Side-chain replacements in a minibinder against L-threonylcarbamoyladenylate synthase

The target was L-threonylcarbamoyladenylate synthase from Thermoprotei: MVNVRVIRYRERALRDIVSEVVRVLEEGGVVILPTDTCYGLAADATSREAVAKVFEVKHRPWSKPVSIFLDSVDAVRRFFVIDEVAKRALKLLPGYVTLILRLKSGIKLPRGVMGRGGCVGVRVSPHPLPRAIVESLGRPITATSANRSGKPPIYEAAEAAKQLPEADLVVDAGALPRIPPSTVIDLTIKPPRILRIGPVPPSLVKRVLGTDVRT

The starting design was a 63-residue minibinder: MTNKELAKKLVQEQLAEFRGGKDHSDIALNRAVPELARILSRNGFSSQEVKDALQDFVKLVEQ

Here is the predicted structure of the unmutated complex.
């Protein structure tokens, strides 16, 4: 039995959907929503309490940080140290990539988002909903799949809501195309390393970065 | 037509469309990859089959 609030995603109602999601996020809630790949679990990534709720809901070990969504490449430049290789990697955004980058000095994010040495995974989603939410909230949101830790990604809103009954809101876009989870690129080490192969193949990563890339 | 033959056909069609366009930059390629991923996903290919086909597509563009 699922008793969580559910709203229907319609592209022409984007502004109203964003307003509802932002209200829940500002209250420290967690939201199941459609992304460019699977359904995601979004919380205010600057809130210790909200991030902790993501880990509780997913049964996720603290040793496995979650990534964030930002709304633009310019936002990525504002948050992160961008060396020459990272500058080339920005050409993959928006896209099906997660870039692991080091936060600029003086920027802090909660445990569960910020890993060792200030390393954070960041995405700029091709899907309009995560970008519009970040823009409206004015802060990053968590970018993690809406499933229990260790289980496969979920592409149906009802399935995600059933597996994660603690979610405070579900944005239901029906069945999503089964696009694999993002390609993860660690740009904090030399040479860069692909930690997960998703829709962006290693050969495209190497071509864009213009350097050797470990797999 | 087998799934392997269909995947190859879809890759070749996307390749022809990419090569026939004016823009062959890395940005254009990064746009074409998600498009092909969606096409493959709508045709019911597995996650691994999608990844393999996208790798093949990018390799062919590089030739």
């Amino acid at each position: 039995m699922v008793n969580v609030r559910v709203i229907r995603y319609r592209e022409r109602a984007l502004r109203d959907i964003v307003s509802e999601v932002v209200r829940v996020l500002e209250e420290g809630g967690v939201v199941i929503l459609p992304t460019d790949t699977c359904y995601g679990l979004a919380a205010d990534a600057t809130s210790r309490e909200a991030v902790a709720k993501v880990f509780e809901v997913k049964h996720r070990p603290w040793s496995k940080p979650v990534s964030i969504f930002l709304d633009s490449v310019d936002a990525v430049r504002r948050f992160f140290v961008i060396d020459e290789v990272a500058k080339r990697a920005l050409k993959l955004l928006p896209g099906y990539v997660t870039l692991i980058l080091r936060l600029k000095s003086g920027i802090k994010l909660p445990r569960g988002v910020m890993g060792r040495g200030g390393c954070v995974g960041v995405r700029v989603s091709p899907h309009p909903l995560p970008r519009a939410i970040v823009e409206s909230l004015g802060r990053p949101i968590t970018a993690t799949s809406a499933n229990r830790s260790g289980k496969p990604p979920i592409y149906e809103a009802a399935e995600a809501a059933k597996q994660l009954p603690e979610a405070d809101l579900v944005v239901d876009a029906g069945a999503l195309p089964r696009i694999p989870p993002s390609t993860v690129i660690d740009l904090t080490i030399k040479p860069p390393r692909i930690l997960r192969i998703g829709p962006v193949p290693p050969s495209l990563v190497k071509r864009v970065l213009g350097t050797d890339v470990r797999t | 037509m087998t799934n392997k033959e269909l995947a190859k056909k879809l890759v070749q069609e996307q390749l022809a469309e990419f090569r026939g366009g004016k823009d062959h930059s890395d940005i254009a390629l990064n746009r074409a990859v998600p498009e092909l991923a969606r096409i493959l996903s709508r045709n019911g290919f597995s996650s691994q089959e999608v990844k393999d086909a996208l790798q093949d597509f990018v390799k062919l563009v590089e030739q």

The site on the target consisted largely of proline-rich loops around Y96, I179 and P199, bordered by helical segments bearing L92 and P202 to V208. The binder lay against it with its second and third helices. Below, residues numbered up to 63 are the binder's, and all higher numbers are the target's.

Every structure and outcome here was computed, with rankings drawn from predicted interfaces rather than laboratory measurements. Each trial made one replacement in the template, the best design up to that point, and was compared with it.

Trial 1 made the replacement S47V in helix 3, where the serine only grazed the target's P180. The variant ranked about level with the template and was not kept. Valine rested against Y155, R178 and P180, but L29 lost contact with R207 and K51 with G198, so gains and losses may have cancelled.

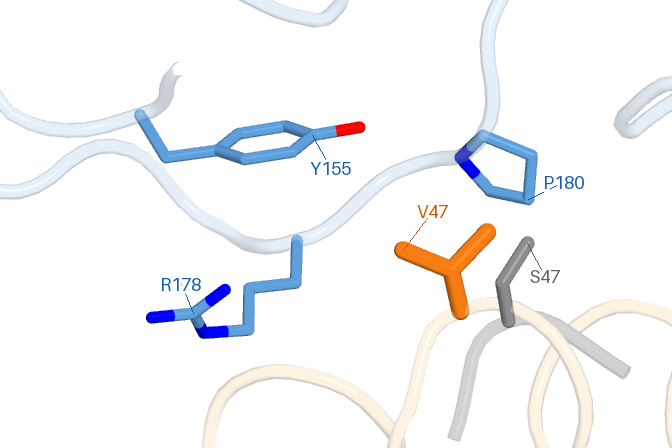
S47V beside target Y155, R178 and P180, with the old side chain in gray, the new one in orange and target residues in blue. The close-ups each come from a single predicted structure, whose polar contacts are dashed; the text follows the consensus of the predictions, so the two can differ.

In trial 2, E62Q removed the charge from a helix 3 glutamate lying at the fringe of S203 and R207. The modelled interaction was essentially unchanged, and the template stayed. Glutamine hydrogen-bonded to the S203 backbone and leaned on R207, contacts that brought no evident advantage.

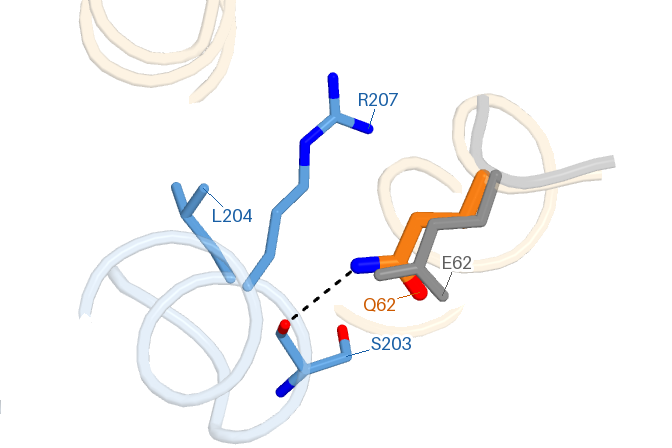
E62Q with target S203, L204 and R207.

Q55, also in helix 3, sat against the ring of P201, and trial 3 tested Q55E. This design ranked far higher and became the template. Glutamate kept the proline contact and added hydrogen bonds to the backbone and side chain of S203. That serine lies in the first turn of a target helix, where exposed backbone NH groups tend to welcome a negative charge, which probably explains the advantage over the similarly shaped glutamine.

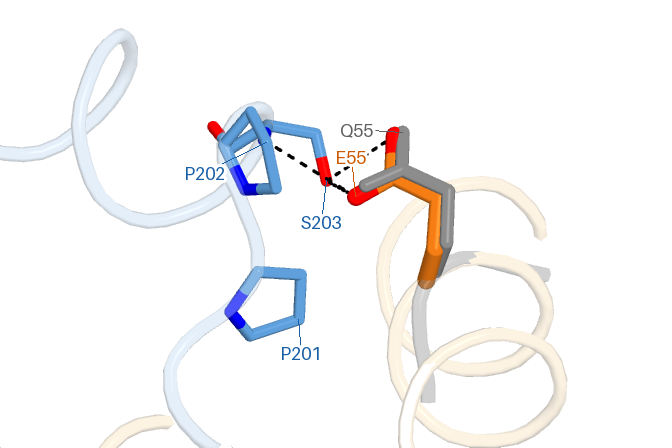
Q55E with target P201, P202 and S203.

Trial 4, E55R, reversed the charge of the residue now touching P201 and bonded to S203. The modelled interaction got weaker. Arginine merely brushed P201 and made no bonds to S203, while K51 parted from I197 and V58 from S203. An arginine side chain donates hydrogen bonds, so it was probably a poor match for a spot suited to an acceptor.

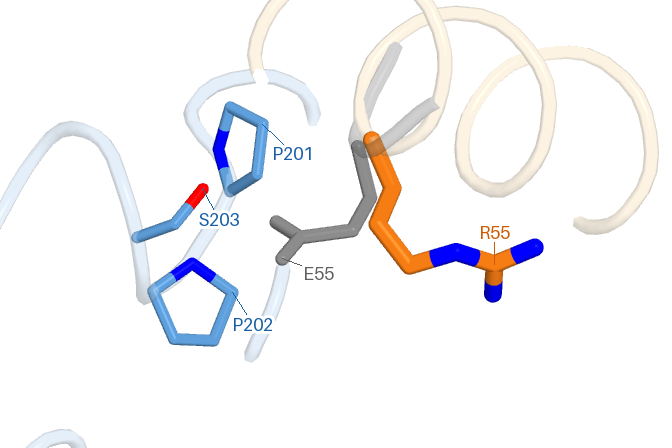
E55R near target P201, P202 and S203.

With E55D, trial 5 kept the charge facing P201 and S203 but shortened the side chain by one carbon. It ranked lower. Aspartate still met P201 and bonded to the S203 side chain, yet the backbone bond was gone, suggesting that reach mattered as well as charge.

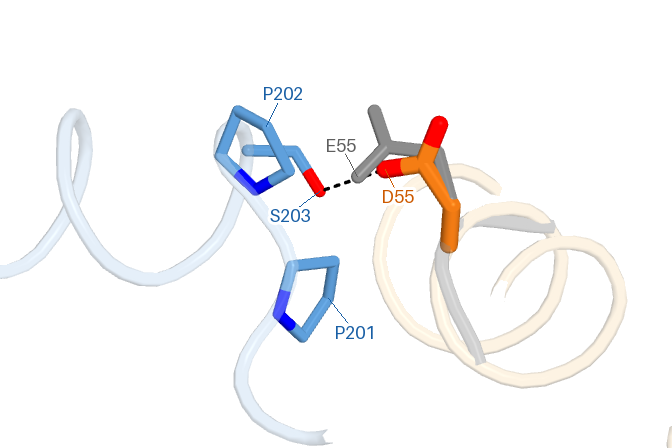
E55D alongside target P201, P202 and S203.

Trial 6 introduced K51R in helix 3, where lysine lay along P180, I197 and G198 and hydrogen-bonded to the I197 backbone. The result was a weaker modelled interaction. Arginine stayed against I197 and G198 but gave up both P180 and the hydrogen bond. Its broad, flat tip may have been unable to sit where lysine's compact amine did.

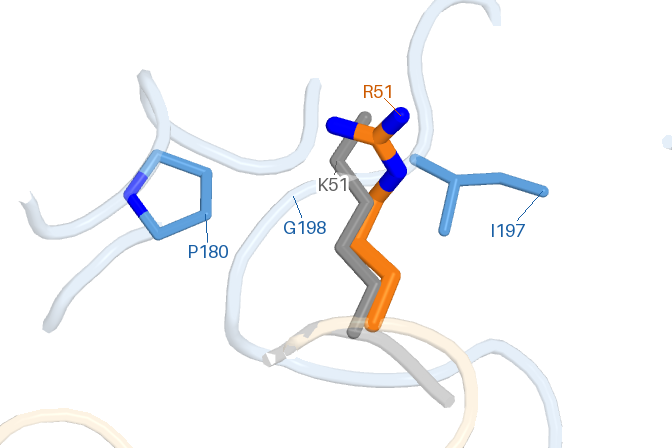
K51R with target P180, I197 and G198.

In helix 2, S41 nestled against P177, R178 and I179 and hydrogen-bonded to the R178 backbone. Trial 7 replaced it through S41Y, and the design ranked far lower. Tyrosine touched R178, I179 and P180 without making that bond, while V50 lost P180 and K51 lost G198. The large ring likely kept the target loop from approaching closely.

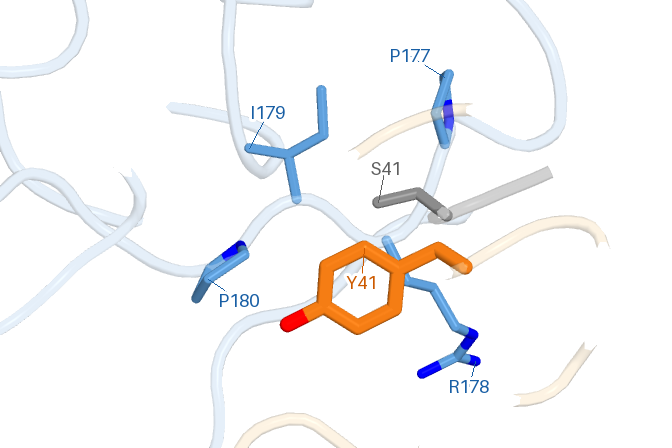
S41Y beside target P177, R178, I179 and P180.

Trial 8 applied E62N to the glutamate that still only skimmed S203 and R207. The modelled interaction got stronger, and N62 joined E55 in the template. Asparagine formed a hydrogen bond to R207. Since glutamine had removed the same charge without benefit, the gain probably came from where the shorter side chain placed its amide.

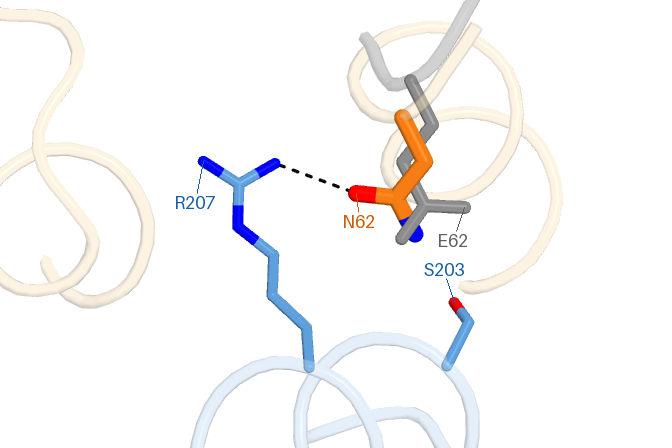
E62N with target S203 and R207.

The replacement in trial 9 was L29I, at a helix 2 leucine resting on L204 and R207. It ranked below the template. Isoleucine kept both partners, but V33 lost contact with L204 and L54 with P201. Branching next to the backbone may have shifted the surrounding packing, even though the two side chains are the same size.

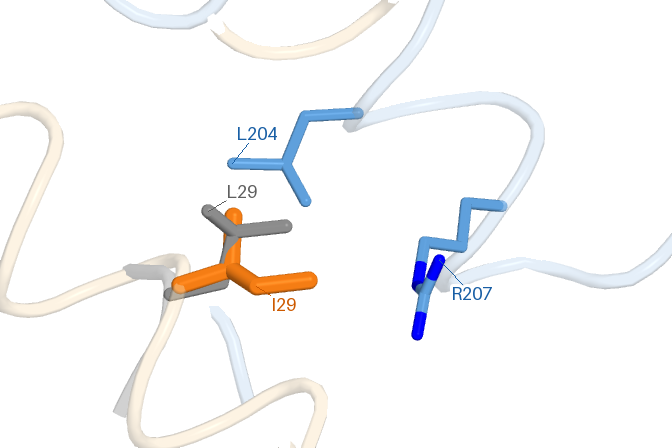
L29I against target L204 and R207.

Trial 10 tested N30W in helix 2, where asparagine touched L92 and hydrogen-bonded to the backbones of L92 and P94. The modelled interaction became much weaker. Tryptophan contacted both residues and retained the L92 bond, but the P94 bond disappeared, as did the contact of D26 with V208. A small amide that can both donate and accept hydrogen bonds seemed better suited to this stretch of backbone.

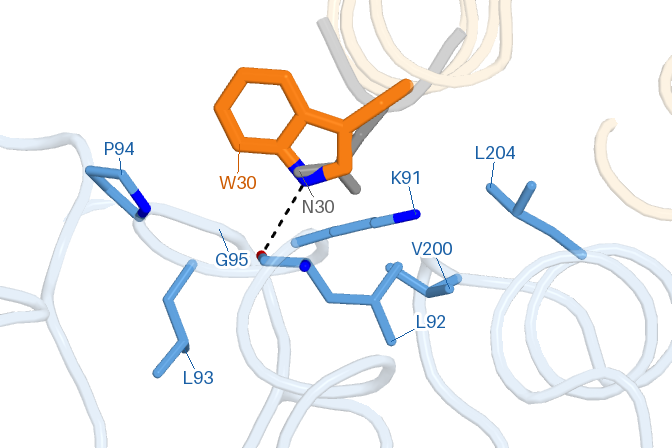
N30W among target K91 to G95, V200 and L204.

A37, further along helix 2, made only glancing contact with Y96, I179 and P199 when trial 11 introduced A37I. The variant ranked far lower. Isoleucine did pack against those residues, but R38 lost its hydrogen bond to Y96, S41 lost its bond to the R178 backbone, and K51 no longer packed against I197. The added bulk probably acted as a wedge, gaining local contact at its neighbours' expense.

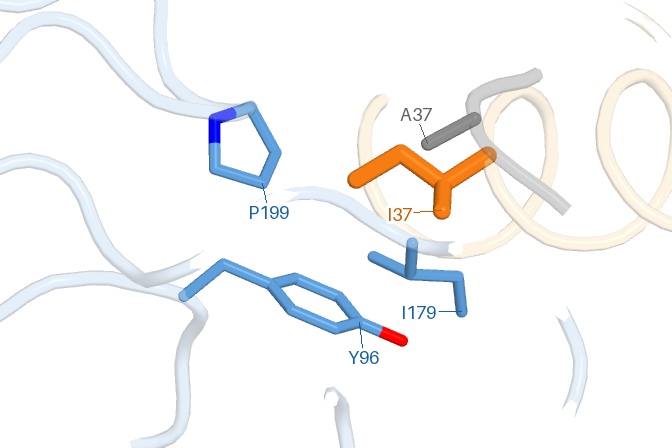
A37I with target Y96, I179 and P199.

Trial 12 made E55S, at the glutamate that lay against P201 and S203 and bonded to the latter's backbone and side chain. This weakened the modelled interaction. The new serine scarcely reached either residue, and elsewhere the R38 bond to Y96 and the L54 contact with P201 were lost. Together with glutamine, arginine and aspartate, it suggested that the position needed both glutamate's length and its charge.

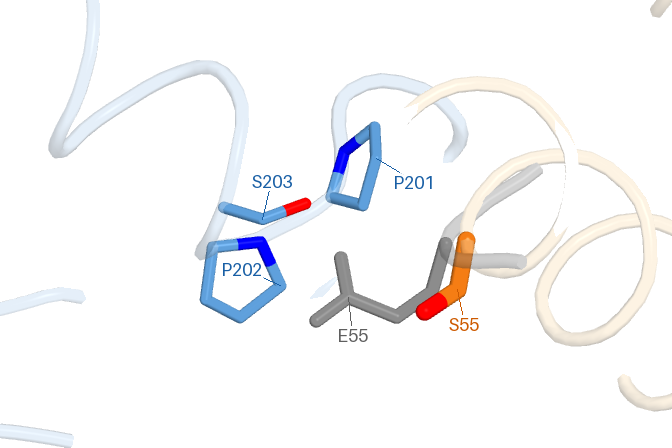
E55S near target P201, P202 and S203.

In trial 13, V33F put an aromatic ring in place of a helix 2 valine that touched L204. The design ranked far below the template. Its placement on the target could not be predicted reliably, so no new contacts can be described. Crowding is a plausible cause, but only a guess.

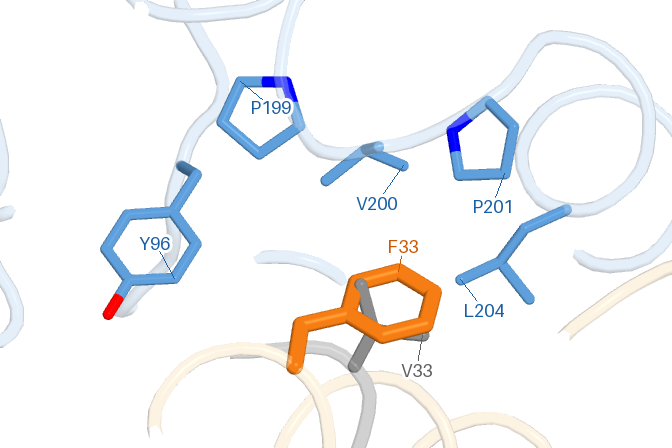
V33F with target Y96, P199, V200, P201 and L204.

Trial 14 tried V58L in helix 3, where valine fitted against P201, S203 and L204. The modelled interaction was much weaker. The predicted arrangement was too uncertain for contacts to explain the drop, though the space may have been too snug for even one more carbon.

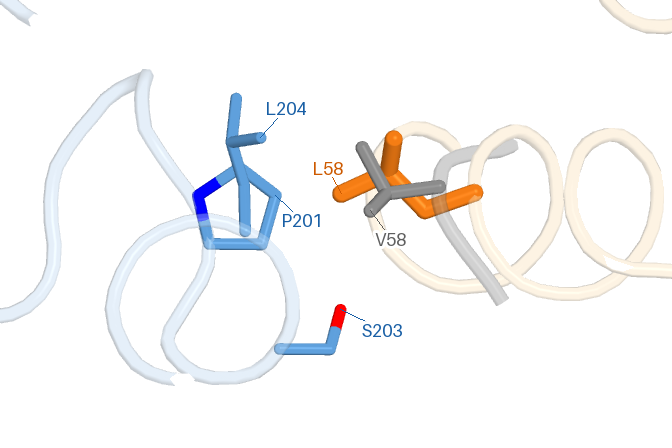
V58L with target P201, S203 and L204.

V50 of helix 3 rested on P180, and trial 15 made the replacement V50W. It ranked much lower. Tryptophan reached I179 as well as P180, but S41 lost its bond to the R178 backbone and K51 came away from P180 and G198. As at positions 37 and 41, extra bulk beside this loop appeared to unsettle existing contacts.

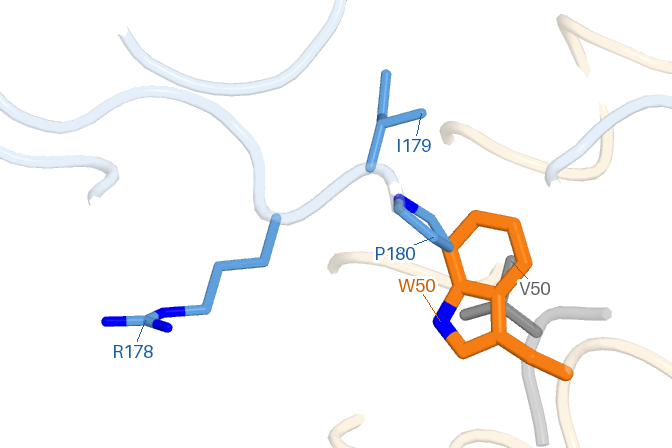
V50W beside target R178, I179 and P180.

Trial 16 introduced P34M within helix 2, where proline touched Y96. The modelled interaction got far stronger, and this design became the template. Methionine extended across P94, G95, Y96 and P126. Elsewhere, D26 gained a salt bridge to K91, A37 settled against Y96 and S41 bonded to the I179 backbone, although L54 lost P201. The flexible, nonpolar side chain probably covered surface that proline could not reach. Removing a proline may also have steadied the helix, and this trial could not separate the two effects.

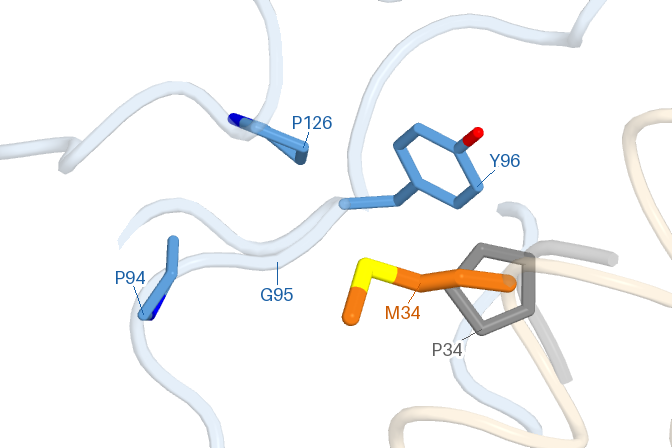
P34M with target P94, G95, Y96 and P126.

The best design overall carried P34M+Q55E+E62N, ranked far higher than the start and had a confidently predicted interface. Its sequence was: MTNKELAKKLVQEQLAEFRGGKDHSDIALNRAVMELARILSRNGFSSQEVKDALEDFVKLVNQ

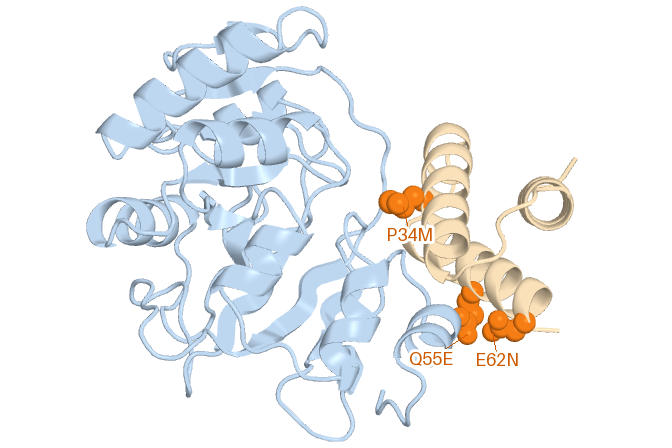
The whole final complex, with the target in pale blue, the binder in pale orange and the side chains changed by P34M+Q55E+E62N as orange spheres.

Against this target, the predictions most strongly favored glutamate at binder position 55, with the charge and reach to engage S203, and methionine at 34, a long nonpolar side chain spread over P94 to Y96 and P126. Asparagine at 62, bonded to R207, gave a smaller gain. They also favored keeping the residues that hydrogen-bonded to the target's backbone: a small amide at 30, serine at 41 and lysine at 51. D26, paired with K91 and R207, and L54, against P199, belonged to the interface too but were never varied.

For the packing between these points, the predictions preferred leucine at 29, alanine at 37 and valine at 33, 50 and 58, while position 47 accepted serine or valine. The changes to avoid were larger side chains at 30, 33, 37, 41, 50 and 58, and shorter, neutral or positive ones at 55. Even conservative replacements such as L29I and K51R ranked lower, and added contact tended not to help when it cost a hydrogen bond to the target's backbone.